# Minibinder designs against the penicillinase repressor

The target is the penicillinase repressor from Eubacteriales.

Target sequence: MEAKYNLSSQEYEIMSILWKENREMTLAEIADLLWDAGFEISIGTVKTYLQRIVKKGALIAPKHGHKLMYMPSSSEEAFAQKWTQDFLNKSFRGSLKAFICTLTGNHDLSEEEKKMLRNLYDDK

Starting binder sequence: SMKEAAEELKSDLRQRREMFHRFVKLKGSDVSEEKVEEFEKYFEEVMKIIDLLEKNSGASKSFKKKALKKLLELLEKMKDIFNDVLKAGQ

Modelled complex:
């Protein structure tokens, strides 16, 4: 199973269902929905997944009185777009810099290399 | 090591490719098939250049600089296509 965005494969599968529903739901409603879709996991396990997904920013848990409701924070498109921008900034700064520095034997990028990389880091 | 650095970079690029195709699916008919084919062509070229540089890490400074310049140009083209796909349908 492949992870998508910053979501694990299981978290992504859950969010695919929740993005399709695109409404506020209680934990119990989500647990029933996931069970009916073939995620035969306990409500306690569902709660754990939902808390992780909220922490990763794909789900929000607004309160209605004392009851937590869950809904996607945005469309899948918008969430993936934000992740794409974060990934581009983080990945190319880290792994690309490391590759170049290892290749050249230097501890840091030259000024020419920094200039060439500027367009890869910037969002437009 | 050079092998580890190349593998980490390739791993990050494979995740980017997967995400690109996810966006292509979400945008549907708003994305030209030609743009998808161009992205795949650049991705394949990038992967080959990473392997070339890994295999020839002891080559001349001139060789490595030229190959690295081409690598970065292709990555920029991939980024530009990705951004075009992100904006599709807006």

All structures and changes in binding described here are computational predictions, not laboratory measurements.

## The middle and end of binder helix 1

Design 1 introduces R16Y, E18D and R22Q, and as a result gains predicted affinity. Y16 keeps the arginine's contact with target L88 and trades target F92 for F87, placing a ring against a nonpolar surface. D18 is free of the like-charge approach that E18 makes to target E2. Q22 touches target K4 but gives up hydrogen bonds to target Y5 and Y12 and a salt bridge to target E76. Better packing and less repulsion may outweigh these losses. All three replacements are carried forward.

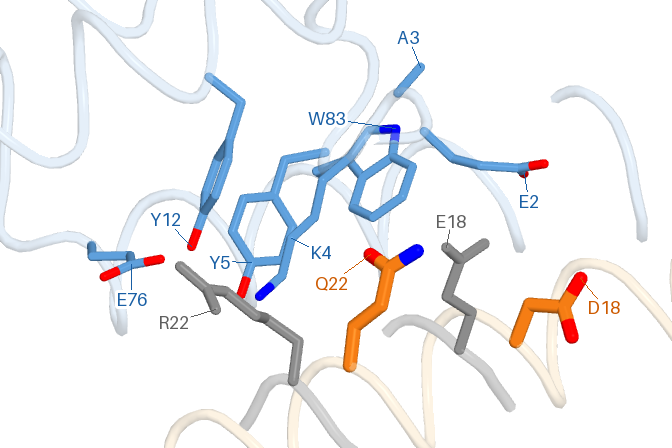
R22Q and E18D near target E2, K4, Y5, Y12 and E76, with old side chains in gray, new ones in orange and target residues in blue. Dashes in these pictures mark polar contacts in a single prediction; a bond that most other predictions lack is treated as absent in the text.

Design 2 evaluates M2N, Y16R and L86T, and is predicted to bind more loosely than the running best. N2 retains target T102 but loses the methionine's packing on target F99 and L103. R16 leaves target F87 and L88 to touch F92 and hydrogen-bond to N89, while T86 loses hold of target Q81. Polar side chains appear to compensate poorly for the lost packing.

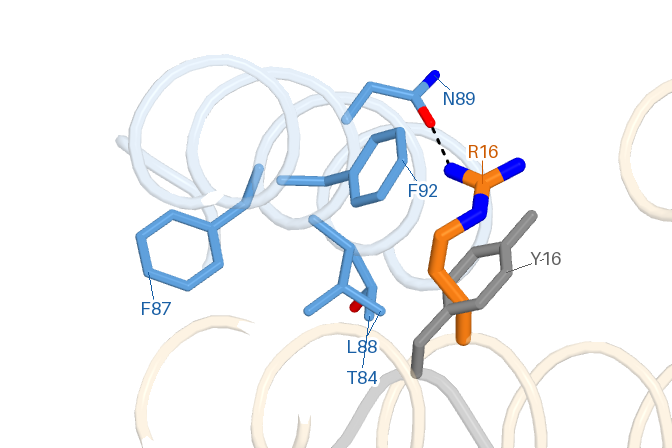
Y16R with target T84, F87, L88, N89 and F92.

In design 3, Q15E, L26F and K65R render the binder stickier in the prediction. L26 rests against target E77, whereas the broader F26 spreads across target S16, W19, K20 and E76. Nearby, binder F23 picks up target Y12 and W83. This wider aromatic contact is the likeliest explanation, since E15 still lies on target F87 and position 65 has no lasting contact before or after. This becomes the running best.

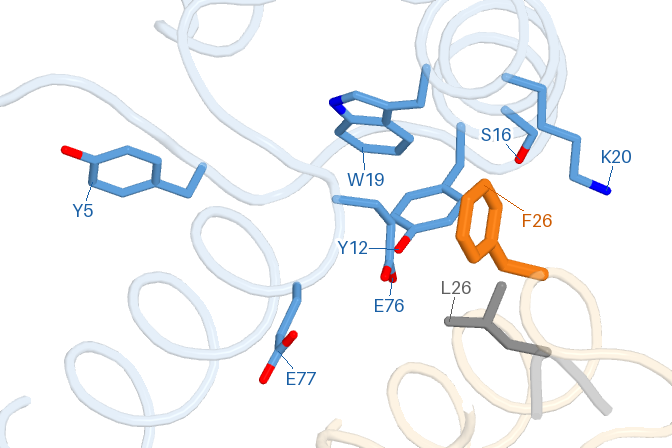
L26F with target Y12, S16, W19, K20, E76 and E77.

For predicted binding, the combination of A6S, Q22R and E76Q in design 4 is about neutral. S6 sits on target F99 as the alanine does. R22 keeps target Y12 and adds a hydrogen bond to the backbone of target L7, and Q76 settles more fully against target L120. Binder M19, however, loses target T84 and F87, which may cancel the gains. The running best stays.

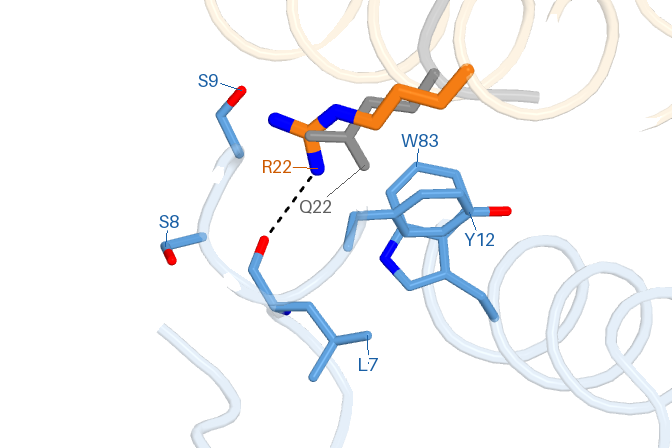
Q22R with target L7, S8, S9, Y12 and W83.

Under L13M, Y16L and Q90K in design 5, predicted affinity goes down. M13 only grazes target F92, on which the leucine packs. L16 keeps target L88 but loses F87, and K90, in the binder's terminal loop, drops the glutamine's hydrogen bond to target E77. Each position gives something up, so the loss may be shared.

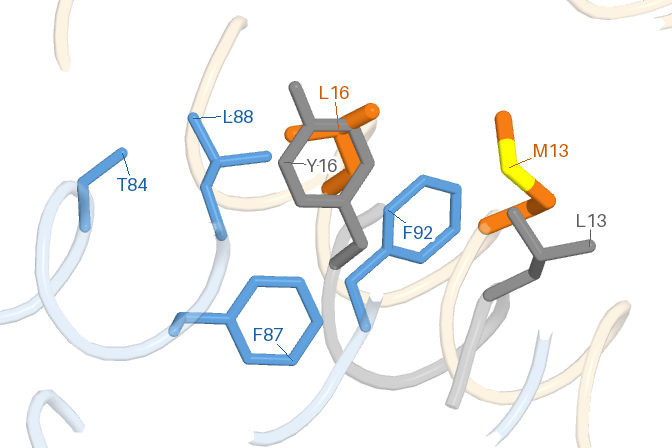
Y16L and L13M with target T84, F87, L88 and F92.

## Around target F99, F87 and A80

As a result of E8H, L9K and I50T, design 6 loses much predicted affinity. H8 makes fuller contact with target S95. K9 retains target L96 and F99 but loses F92, and brings a charge into a hydrophobic patch. On binder helix 2, T50 still touches target F99, now with a smaller, more polar side chain. The cost of shielding these polar groups from water plausibly explains the drop.

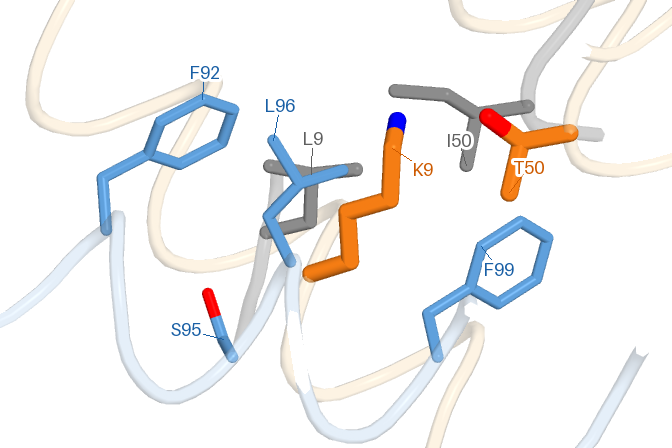
L9K and I50T with target F92, S95, L96 and F99.

Design 7 tests L9Y, M19E and F82Y, and is predicted to be a far looser binder than the running best. No reliable binding arrangement emerges, so the new contacts are unknown. In the running best, L9 packs against target F92, L96 and F99, M19 against target W83, T84 and F87, and F82 against target T84. Crowding at position 9 and a carboxylate among aromatic rings at position 19 are possible causes.

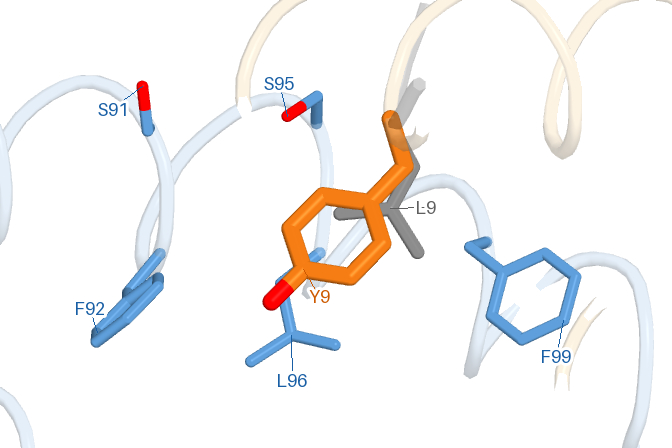
L9Y with target S91, F92, S95, L96 and F99.

In design 8, E8D, F23Y and I50K make the modelled binder far less sticky. Position 8 only brushes target S95 in either form. Y23 hydrogen-bonds to the backbone of target E77 and Q81 and stays on A80, but leaves target Y12 and W83. K50 puts a charge beside target F99. Both the lost ring packing and that charge could contribute.

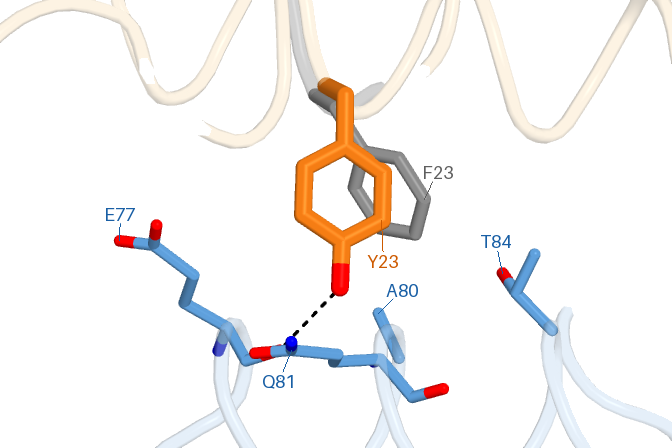
F23Y with target E77, A80, Q81 and T84, with the old binder laid onto the new pose.

Y16W, Q22R and E76Q, combined in design 9, are detrimental to predicted binding. W16 adds target F92 to F87 and L88, but binder D12 loses target F87 and its hydrogen bond to target S91. R22 bonds to the backbone of target L7 while leaving Y12, and Q76 again rests on target L120. The latter two replacements also occur in the roughly neutral design 4, which suggests that the bulky tryptophan disturbs its neighbours.

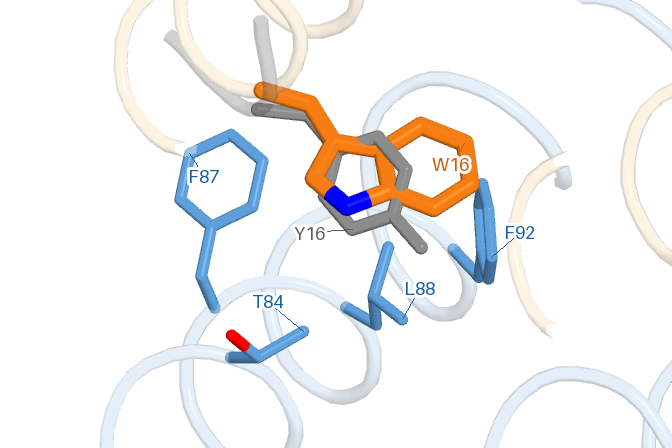
Y16W with target T84, F87, L88 and F92.

With E8S, F23Y and F82N in design 10, expected affinity falls. S8 remains marginal at target S95, and N82 largely withdraws from target T84. Y23 lies against target E76 and A80, again abandoning Y12 and W83. This recurring loss suggests that the added hydroxyl fits poorly where the phenylalanine sits.

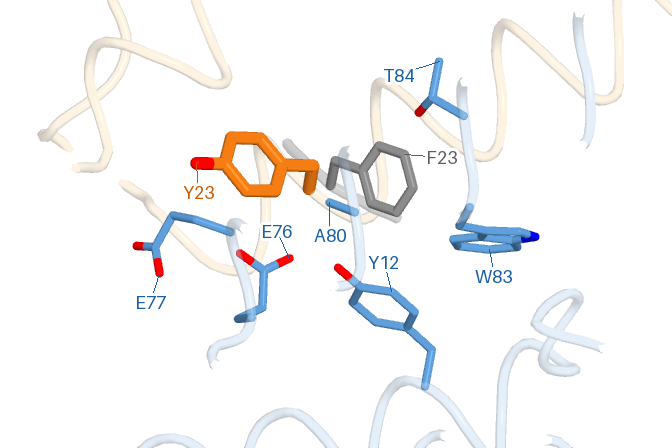
F23Y with target Y12, E76, E77, A80, W83 and T84.

## Binder helix 3 and the flanking sites

As a result of F26Y, K79M and F82M, design 11 gains predicted affinity. Y26 preserves the phenylalanine's contacts, and M82 has only a faint contact with target T84. The clearest change is at position 79, where lysine touches target L120 and hydrogen-bonds to the backbone of target N119, L120 and D122. Methionine gives up those bonds and packs on target L88, F92 and L120, probably filling a hydrophobic site better. All three replacements are kept.

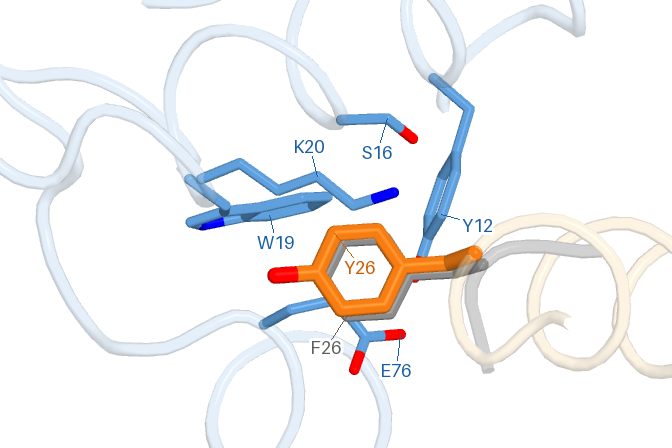
F26Y with target Y12, S16, W19, K20 and E76.

Design 12 evaluates A5H, A6Y and L72N, and is predicted to bind about as tightly as the running best. H5 trades target F99 for A98 and hydrogen-bonds to target T102. Y6 stays on target F99, although binder M2 loses target F99 and L103. N72 gives up target L96 but keeps M116 and L117, bonding to the backbone of M116. New hydrogen bonds may balance the lost packing, and the running best is unchanged.

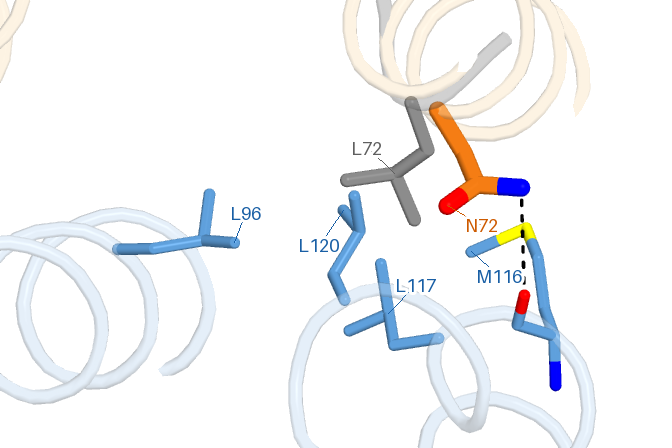
L72N with target L96, M116, L117 and L120.

In design 13, M19V, R65N and M82K leave the binder much less sticky by prediction. V19 keeps target W83 and F87 and adds L88. K82 also reaches target L88 and hydrogen-bonds to target N89. N65 loses the salt bridge that R65 makes to target E112 in the running best, and binder D12 loses target F87 and S91. The contacts do not clearly account for so large a drop, though valine's weak preference for helices may contribute.

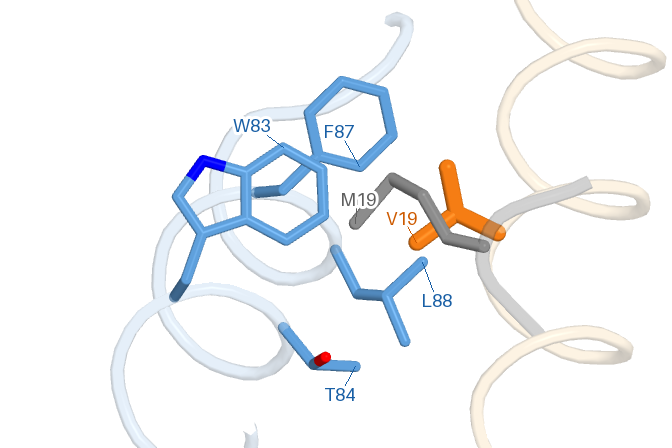
M19V with target W83, T84, F87 and L88.

For predicted binding, Q22M, L72W and Q90R in design 14 are beneficial. M22 extends from target Y12 to S8, S9 and W83. W72 keeps the leucine's contacts with target L96, M116 and L117 and adds I100 and L120, suggesting room for a large ring. R90 replaces a hydrogen bond to target E77 with a salt bridge. Any of the three could help, and together they give the new running best.

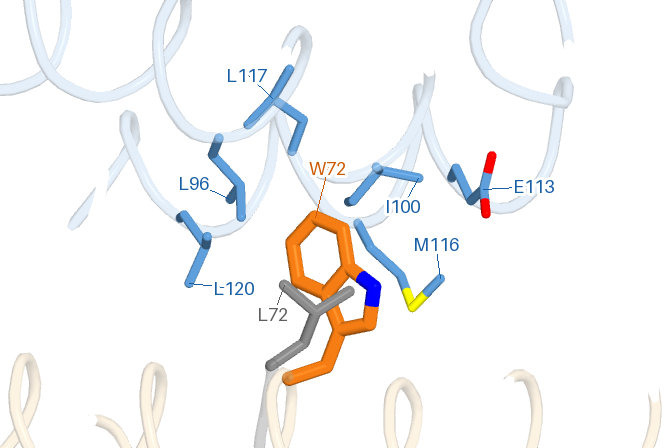
L72W with target L96, I100, M116, L117 and L120.

## The packing face of binder helix 1

Under Y16F, F23A and Y26R in design 15, predicted affinity drops sharply. F16 retains target F87 and L88, but A23 loses target Y12, A80 and W83. R26 forms a salt bridge with target E76 while leaving target S16, W19 and K20. The new charge pair appears to be a poor substitute for the two lost rings.

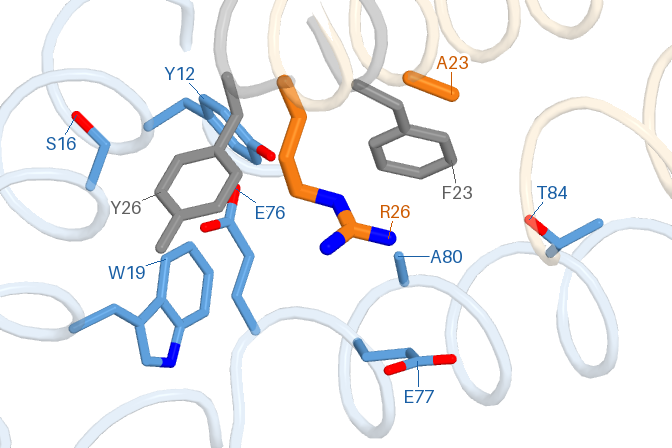
Y26R and F23A with target Y12, S16, W19, E76 and A80.

As a result of Y16W, F23Y and K27E, design 16 loses a great deal of predicted affinity. W16 trades target L88 for F92. Y23 hydrogen-bonds to target T84 and the backbone of A80 and keeps W83, but again loses Y12. E27 turns a salt bridge with target E76 into a like-charge encounter, and binder Y26 slips off target W19 and K20. Repulsion and displaced rings probably both contribute.

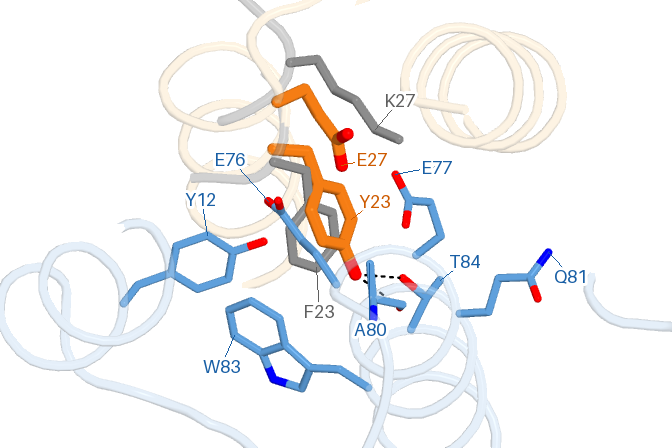
F23Y and K27E with target Y12, E76, E77, A80, W83 and T84.

Design 17 evaluates L9Y, Y16I and N83L, and is expected to bind far more loosely than the running best. Y9 keeps target F92, S95 and L96 but loses F99, while binder D12 and L13 both lose target F92. I16 holds the tyrosine's partners, and L83 only skims target L120 from a previously unengaged position. As in design 7, tyrosine may be too large for position 9.

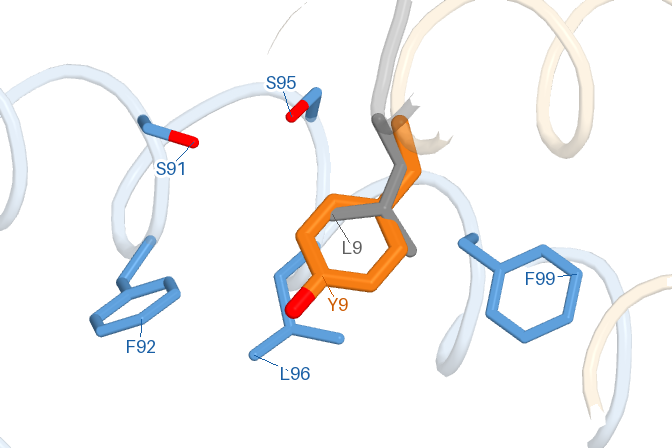
L9Y with target S91, F92, S95, L96 and F99.

## The interface as a whole

The best design overall is design 14, which has a confidently modelled interface and is predicted to bind far better than the starting binder.

Final binder sequence: SMKEAAEELKSDLREYRDMFHMFVKYKGSDVSEEKVEEFEKYFEEVMKIIDLLEKNSGASKSFKRKALKKLWELLEKMMDIMNDVLKAGR

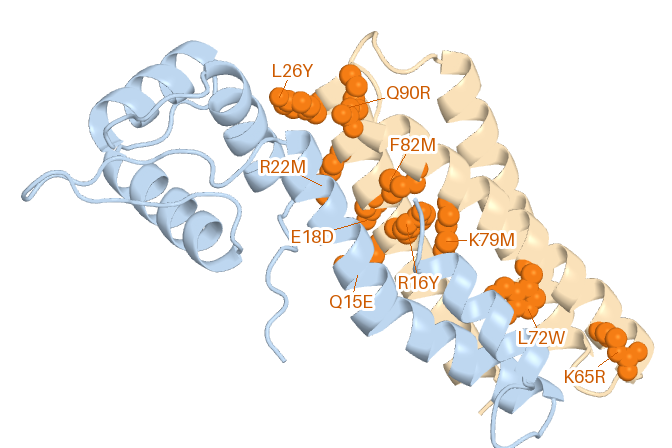
The final complex, with the target in pale blue, the binder in pale orange and side chains that differ from the start as orange spheres.

Because replacements are tested in groups, preferences at single positions are inferences. The predictions favor a continuous nonpolar face. Binder M2, L9, L13, I50 and L53 cover the patch formed by target F92, L96, F99 and L103. On helix 3, flexible M79 fits against target L88, F92 and L120, and a large ring suits position 72, beside target I100, M116 and L117, although asparagine appears tolerated there.

Further along helix 1, the predictions favor tyrosine at 16 against target F87 and L88, methionine at 19 and 22 around target W83, phenylalanine at 23 against target Y12, A80 and W83, and an aromatic ring at 26 against target W19. Polar contacts complete the interface: binder D12 bonds to target S91 and S95, and binder K25, K27 and R90 pair with target E13, E76 and E77, respectively.

The predictions argue against polar or charged side chains at binder positions 9 and 50, tyrosine at 9 or 23, tryptophan at 16, glutamate or valine at 19, and an acidic residue at 27. They also disfavor giving up the ring packing at 23 and 26 for a hydrogen bond or salt bridge.